Tuning a nanobody against a hemerythrin domain

The target is a hemerythrin domain-containing protein from a Planctomycetaceae bacterium. The binding site is a largely helical surface where charged and polar side chains surround a few aromatic ones.

Target sequence: MNSTQNYVLSLEQEHEQLEQEILEWRRWWNELSQLGEPHFGEMGRRLSHFRDRLSQHFQHEEFRGPLAGRNDPETAGVWREHAQLVGQLDQLVNRLHRCGPDVGCWGQARRDFEEFLDRLHLHEANEARLIDEE

Starting nanobody: QVQLVESGGGLVQAGGSLRLSCAASGFTGPIYYSAWYRQAPGKEREWVAAIGWFEGLTKYADSVKGRFTISRDNAKNTVYLQMNSLKPEDTAVYYCYVISLDDYWGQGTQVTVSA

Computed backbone of the complex, before any changes:
Amino acid sequence: MNSTQNYVLSLEQEHEQLEQEILEWRRWWNELSQLGEPHFGEMGRRLSHFRDRLSQHFQHEEFRGPLAGRNDPETAGVWREHAQLVGQLDQLVNRLHRCGPDVGCWGQARRDFEEFLDRLHLHEANEARLIDEE
Amino acid sequence: QVQLVESGGGLVQAGGSLRLSCAASGFTGPIYYSAWYRQAPGKEREWVAAIGWFEGLTKYADSVKGRFTISRDNAKNTVYLQMNSLKPEDTAVYYCYVISLDDYWGQGTQVTVSA
């Protein structure tokens, strides 16, 4: 059953907003890392906000999107990837809250976020392929 | 260790009700997605209903809409399936499915609906 309702258009808007948040997060990261420790809390807070928005977006895809209600193993795999991505981001947010003034911790968190984004990108490409093939 | 313990199955006459429970324990992270599946003899396992981490998001297979209600109790880490107006074609083994950092299946509980 294909549900091409106004809600599908809302999911596309959510995706665009998340992409803008990623770009903004990278810009803030670059600026704040040059300003030092007093601003690390802001990065953690912004990443936590992004994690919440991504998690909500994944839930909307799972229940209201084009793959919602499907019974096949590939779709179940997509939902498992959603959980894994959110969990990865949870771990990153927790690390940022614990870094304090430690520049090494901060640097590793930036590298981990970029790895997360690469994984998210691959996931989105695979999800798009499944939607087009079905 | 992760455990899913299903209960509430049994034999019931058509038109009756059952409530299935799936108690989840041993997870190191939150539960992001829960669902019930069922498998009748000689048939493929099919998705029945799902409930998401955020309250209020649910979806049902067309064959059970209006008769079945999925819900969860976050404090008990338990997912429920309230099955009303049961029909003989609802006869199946019902499986709990949970996604956290990995996915997990319960052992199944038999539901038998007699005519």
């Amino acid at each position: 059953m294909n549900s091409t309702q106004n809600y599908v258009l809302s999911l596309e808007q959510e995706h665009e907003q998340l992409e803008q948040e990623i770009l903004e997060w990278r810009r803030w990261w670059n600026e704040l890392s040059q300003l030092g420790e007093p601003h690390f809390g802001e990065m953690g807070r912004r990443l936590s906000h992004f994690r919440d928005r991504l998690s909500q977006h994944f839930q909307h895809e799972e229940f209201r999107g084009p793959l919602a209600g499907r019974n096949d193993p590939e779709t179940a795999g997509v939902w498992r990837e959603h959980a894994q991505l959110v969990g990865q981001l949870d771990q990153l947010v927790n690390r940022l809250h614990r870094c304090g003034p430690d520049v090494g911790c901060w640097g590793q968190a930036r590298r981990d976020f970029e790895e997360f984004l690469d994984r998210l990108h691959l996931h989105e490409a695979n999800e798009a392929r499944l939607i087009d093939e079905e | 260790q992760v455990q899913l313990v299903e209960s509430g199955g049994g034999l019931v006459q058509a038109g009756g009700s059952l409530r299935l429970s799936c108690a989840a324990s041993g997870f190191t992270g939150p539960i992001y997605y829960s669902a019930w599946y069922r498998q009748a003899p000689g048939k493929e396992r099919e998705w029945v209903a799902a409930i998401g981490w955020f309250e209020g998001l649910t979806k049902y297979a067309d064959s059970v809409k209006g008769r079945f209600t999925i819900s969860r109790d976050n404090a008990k880490n338990t997912v429920y399936l309230q099955m009303n107006s049961l029909k003989p074609e609802d006869t199946a083994v019902y499986y709990c499915y949970v996604i956290s950092l990995d996915d997990y299946w319960g052992q199944g509980t038999q539901v038998t609906v007699s005519a």

The structures and outcomes here are all model predictions, untested by experiment. Numbering runs sequentially along each chain, without an antibody scheme. Each design is made from, and compared with, the best so far, called the parent sequence.

Binder Ala50, in CDR2, rests against target Phe63. Would A50V help or hurt the interaction?

Result: It is predicted to hurt. No reliable binding pose emerges, perhaps because the branched valine fits poorly beside the ring.

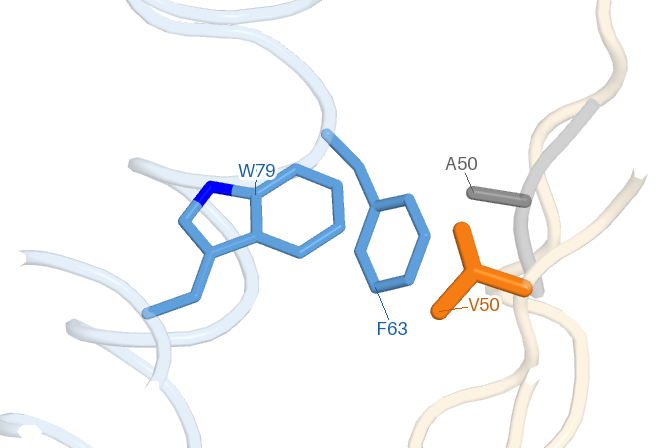
A50V near target Phe63 and Trp79, with the old side chain gray, the new one orange and target residues blue. The close-ups each come from a single predicted structure, whose polar contacts are dashed; some don't hold up in repeat predictions, and the text doesn't count them.

In CDR3, binder Asp103 forms a salt bridge with target Arg80. Where does D103T land relative to the parent sequence?

Result: Below it, in the prediction, with no dependable pose. Neutral threonine cannot replace the charge pairing, which probably helps anchor this loop.

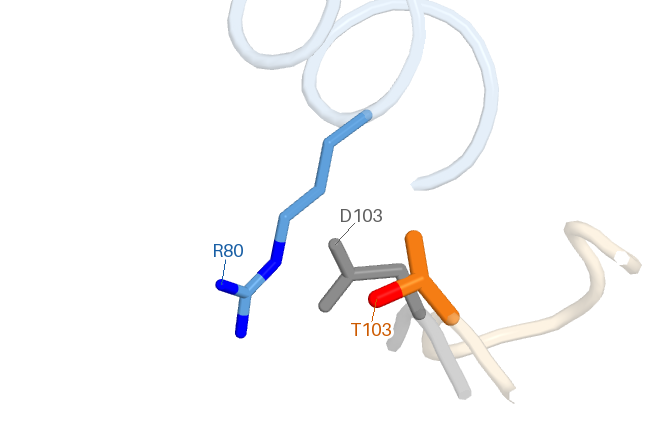
D103T near target Arg80.

Binder Tyr32, in CDR1, touches target Ala83 and Val86 and hydrogen-bonds to Asp90. Does Y32W make the nanobody bind better?

Result: Yes, predicted binding rises sharply. Tryptophan keeps Ala83 and Val86, adds target Ser55, Phe58, Gln59, Glu62 and His82, and hydrogen-bonds to Glu62 instead of Asp90. The larger ring seems to fill the space between two helical stretches. Y32W joins the parent sequence.

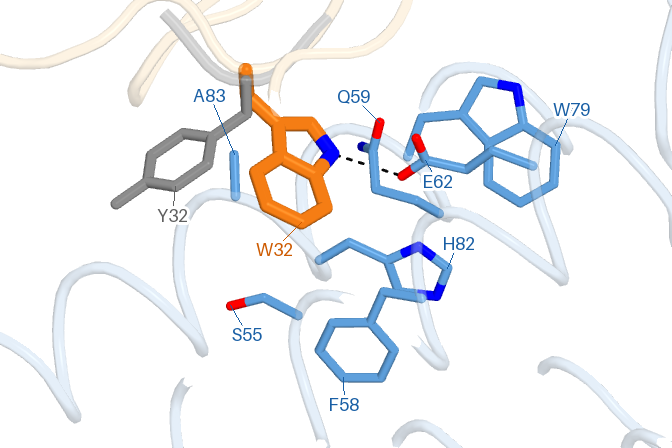
Y32W among target Ser55, Phe58, Gln59, Glu62, Trp79, His82 and Ala83.

With Trp32 in that space, and CDR3's Leu101 making a backbone hydrogen bond to target Gln84, is W32Y plus L101G a help or a hindrance?

Result: A large predicted hindrance. Glycine keeps the backbone bond, while tyrosine reaches Gln59, Glu62, His82 and Ala83 but misses Ser55, Phe58 and Val86. The smaller ring is a likely cause, though glycine may also loosen CDR3.

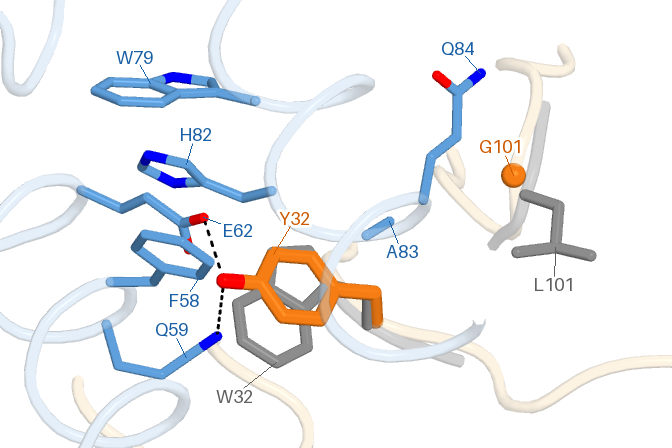
W32Y and L101G, with target Phe58, Gln59, Glu62, Trp79, His82, Ala83 and Gln84.

CDR2's Leu57 lies against target Gln59, His60 and Phe63. Would L57P help or hurt, combined with L101R at the backbone contact to target Gln84?

Result: The pair is predicted to hurt badly, and no convincing pose forms. Proline could distort CDR2, or arginine could be unwelcome near target Arg80; their effects cannot be separated.

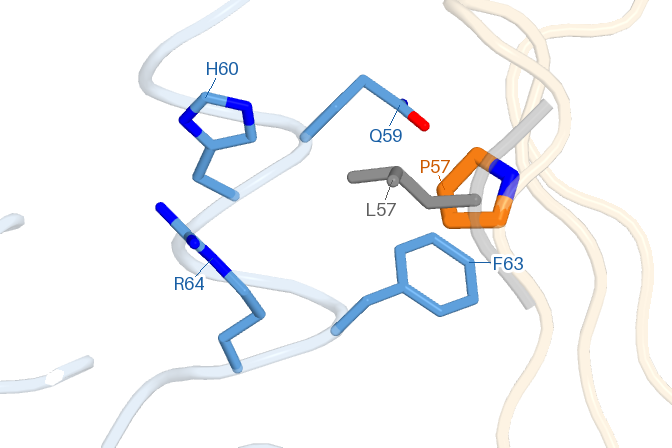
L57P near target Gln59, His60, Phe63 and Arg64.

CDR1's Tyr33 sits against target Phe63 and Trp79. Where does Y33S land?

Result: On par, by prediction. Serine only grazes target Glu62, and binder Ile99 loses contact with target Arg80. The ring appears dispensable, although the contacts do not explain why these losses cost so little.

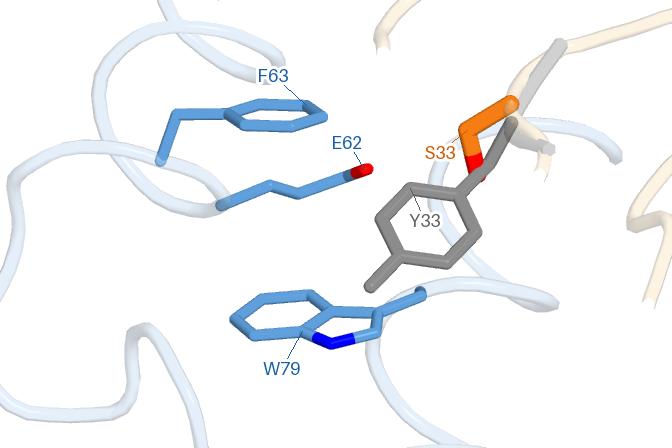
Y33S near target Glu62, Phe63 and Trp79.

CDR2's Phe54 covers target Asp52, Ser55, Gln56 and Gln59. Does F54L improve binding when paired with W32Y at the broad CDR1 contact?

Result: No, modelled binding is far worse. Tyr32 holds only target Ala83 and Val86, and Leu54 just brushes Ser55 and Gln59. Both side chains cover less surface, so either could be responsible.

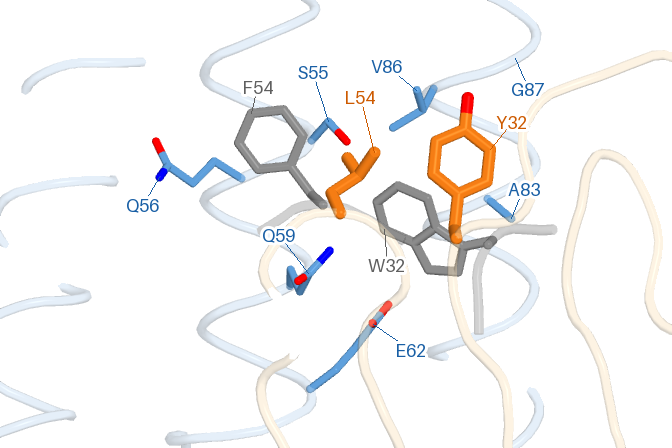
W32Y and F54L, with target Ser55, Gln56, Gln59, Glu62, Ala83, Val86 and Gly87.

Binder Gly52, in CDR2, makes only glancing contact with target Gln59 and Phe63. Is G52T a help or a hindrance?

Result: A severe hindrance in the model, which finds no trustworthy pose. There may be no room for threonine, or the loop may need glycine's backbone freedom.

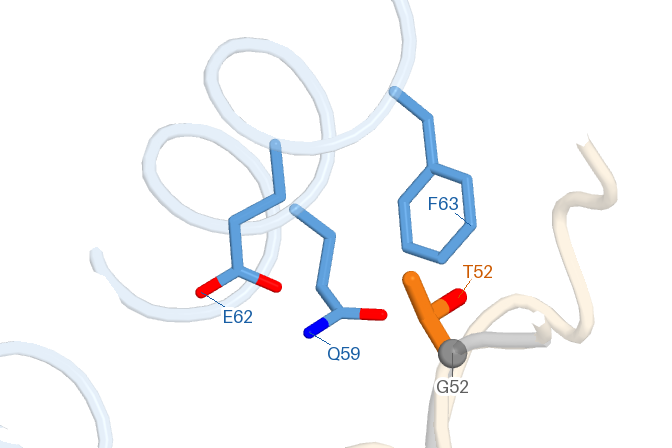
G52T laid onto the parent's pose, near target Gln59, Glu62 and Phe63.

Binder Ala50 touches target Phe63, and CDR2's Trp53 makes a backbone hydrogen bond to target Gln59. Would A50M with W53N help or hurt?

Result: The prediction says hurt. Methionine adds target Ala68 and asparagine keeps the backbone bond, but other CDR2 residues lose packing on target Asp52, Gln56 and His60. Extra bulk at position 50 may shift the loop, though W53N could contribute.

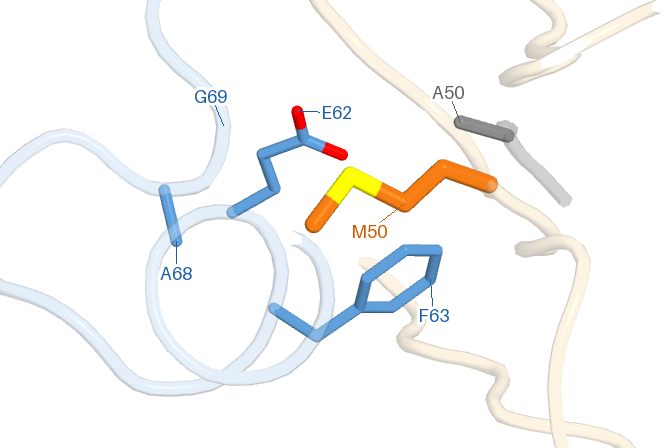
A50M near target Glu62, Phe63, Ala68 and Gly69.

CDR2's Glu55 touches and hydrogen-bonds to target Gln56. Where does E55L land?

Result: Above the parent sequence, as computed. Leucine lies against target Gln56 and Gln59 and makes a backbone hydrogen bond to Gln59, while Trp53 loses its own. Glutamine's methylene groups offer nonpolar surface, and leucine may cover it without the cost of partly burying a charge. E55L is carried forward.

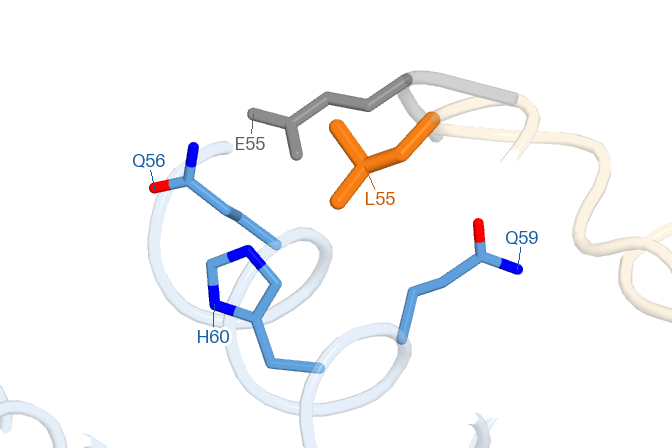
E55L near target Gln56, Gln59 and His60.

In CDR1, Pro30 has no consistent target contact, while Tyr33 rests on target Phe63 and Trp79. Does P30R with Y33R strengthen binding?

Result: Yes, predicted binding goes up. Arg33 keeps both aromatic contacts and adds a salt bridge to target Glu62. Arg30 pairs with target Asp90, though it also approaches the like-charged Arg51. The new charge pairs plausibly explain the gain, but neither substitution is tested alone. Both enter the parent sequence.

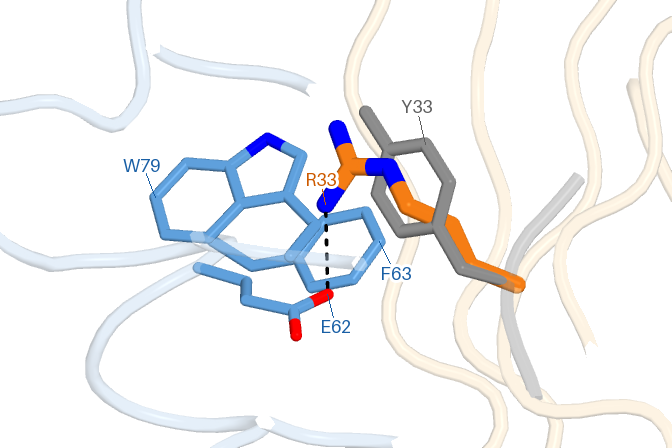
Y33R near target Glu62, Phe63 and Trp79.

Binder Leu101 still meets target Gln84 through a backbone hydrogen bond. Is L101Q a help or a hindrance?

Result: Neither, in the model. Glutamine keeps that bond and adds one to the backbone of target Ala83, which may merely replace a bond to water. Leucine stays.

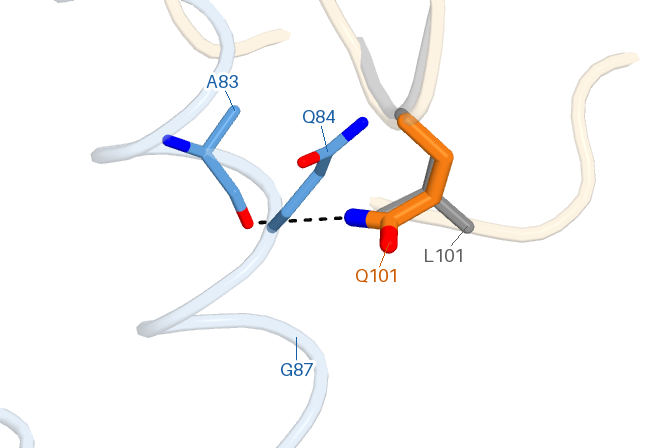
L101Q near target Ala83, Gln84 and Gly87.

Binder Leu57 now touches target His60, Phe63 and Arg64. Would L57I help or hurt?

Result: Neither, by prediction. Isoleucine retains only Phe63, suggesting that the other two contacts add little. The parent sequence is unchanged.

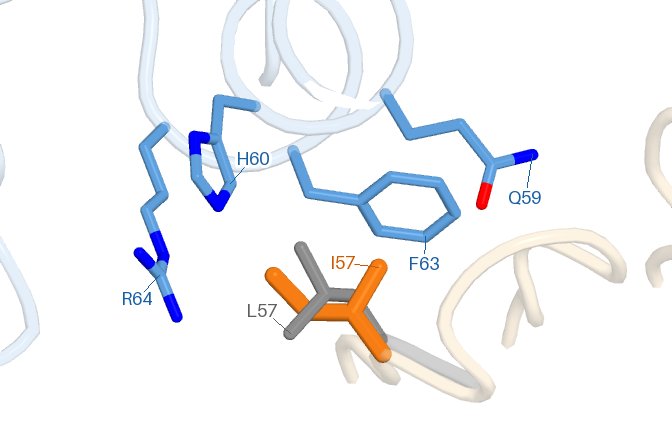
L57I near target Gln59, His60, Phe63 and Arg64.

Binder Trp53 now only skims target Gln59. Where does W53D land?

Result: Level with the parent sequence, as modelled. Aspartate makes the same faint contact. Tolerance of such different chemistry suggests this side chain does little at the interface.

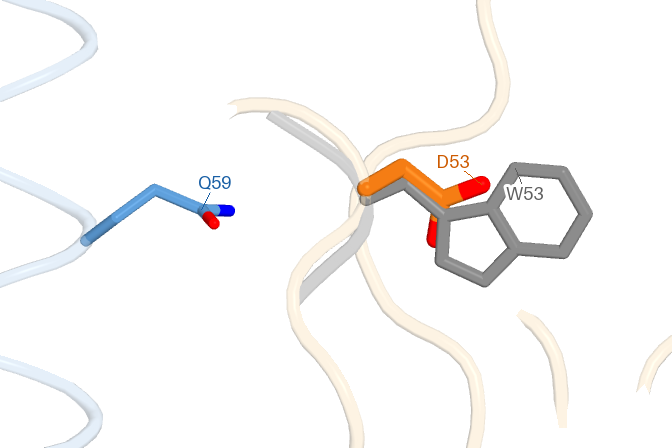
W53D near target Gln59.

Binder Arg30 sits between attraction to target Asp90 and repulsion from target Arg51. Does R30Q improve binding?

Result: No, predicted binding stays about the same. Glutamine makes no lasting contact, so the two charge effects may roughly cancel. That points toward Arg33 as the more useful arginine, without proving it. Arg30 remains.

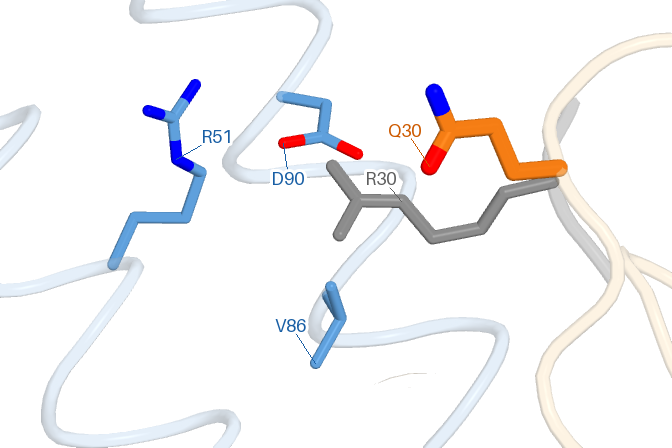
R30Q near target Arg51, Val86 and Asp90.

Binder Leu57 contacts target His60, Phe63 and Arg64, and CDR3's Ile99 contacts target Trp79 and Arg80. Is L57P with I99L a help or a hindrance?

Result: A predicted hindrance. Leu99 adds target Ala83 and Pro57 touches Gln59 and Phe63, but binder Phe54 loses target Asp52, Ser55 and Gln56. Proline may be reshaping CDR2, although I99L cannot be cleared.

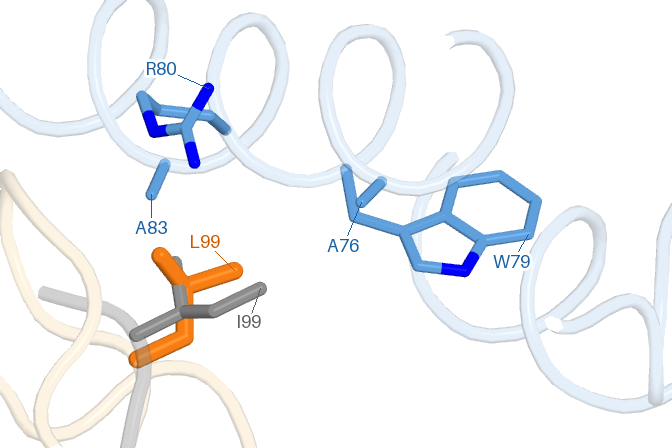
I99L near target Ala76, Trp79, Arg80 and Ala83.

CDR2's Lys59 lies along target Phe63 and Ala68. Would K59Y help or hurt, together with I99P at the contact with target Trp79 and Arg80?

Result: The pair is expected to hurt greatly, and the model settles on no reliable pose. Tyrosine might crowd the interface, or proline might disrupt the start of CDR3.

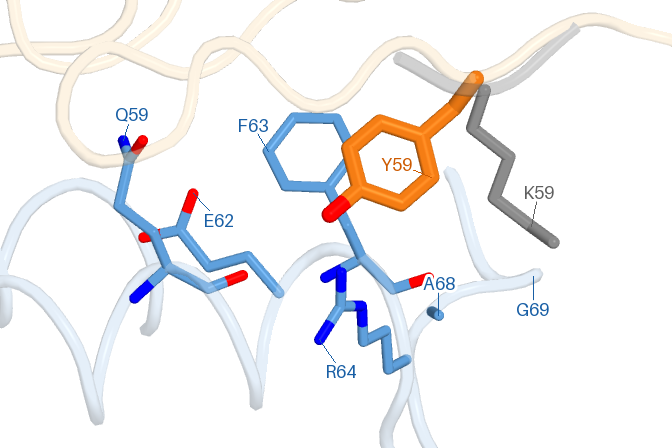
K59Y laid onto the parent's pose, near target Gln59, Glu62, Phe63, Arg64, Ala68 and Gly69.

The best design overall carries P30R, Y32W, Y33R and E55L. It is predicted to bind far better than the starting nanobody, with a confidently modelled interface.

Final nanobody: QVQLVESGGGLVQAGGSLRLSCAASGFTGRIWRSAWYRQAPGKEREWVAAIGWFLGLTKYADSVKGRFTISRDNAKNTVYLQMNSLKPEDTAVYYCYVISLDDYWGQGTQVTVSA

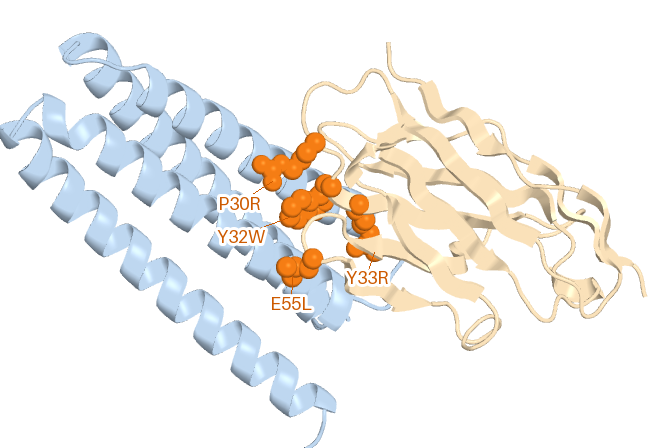
The final complex, with the target pale blue, the binder pale orange and side chains that differ from the start as orange spheres.

The predictions favor, above all, tryptophan at binder position 32, spanning target Phe58, His82 and Val86 and hydrogen-bonding to Glu62. They also favor leucine at 55 against target Gln56 and Gln59, aspartate at 103 opposite target Arg80, and probably arginine at 33 to pair with Glu62. Binder Phe54, Leu57, Lys59 and Ile99 supply the surrounding packing, though only position 57 is tested alone, and it accepts isoleucine. Positions 30, 53 and 101 tolerate some polar replacements.

The predictions argue against enlarging binder Ala50 or Gly52 beside target Phe63, returning to tyrosine at 32, or removing the charge at 103. Proline at 57 or 99 also looks risky, though each appears only alongside another substitution.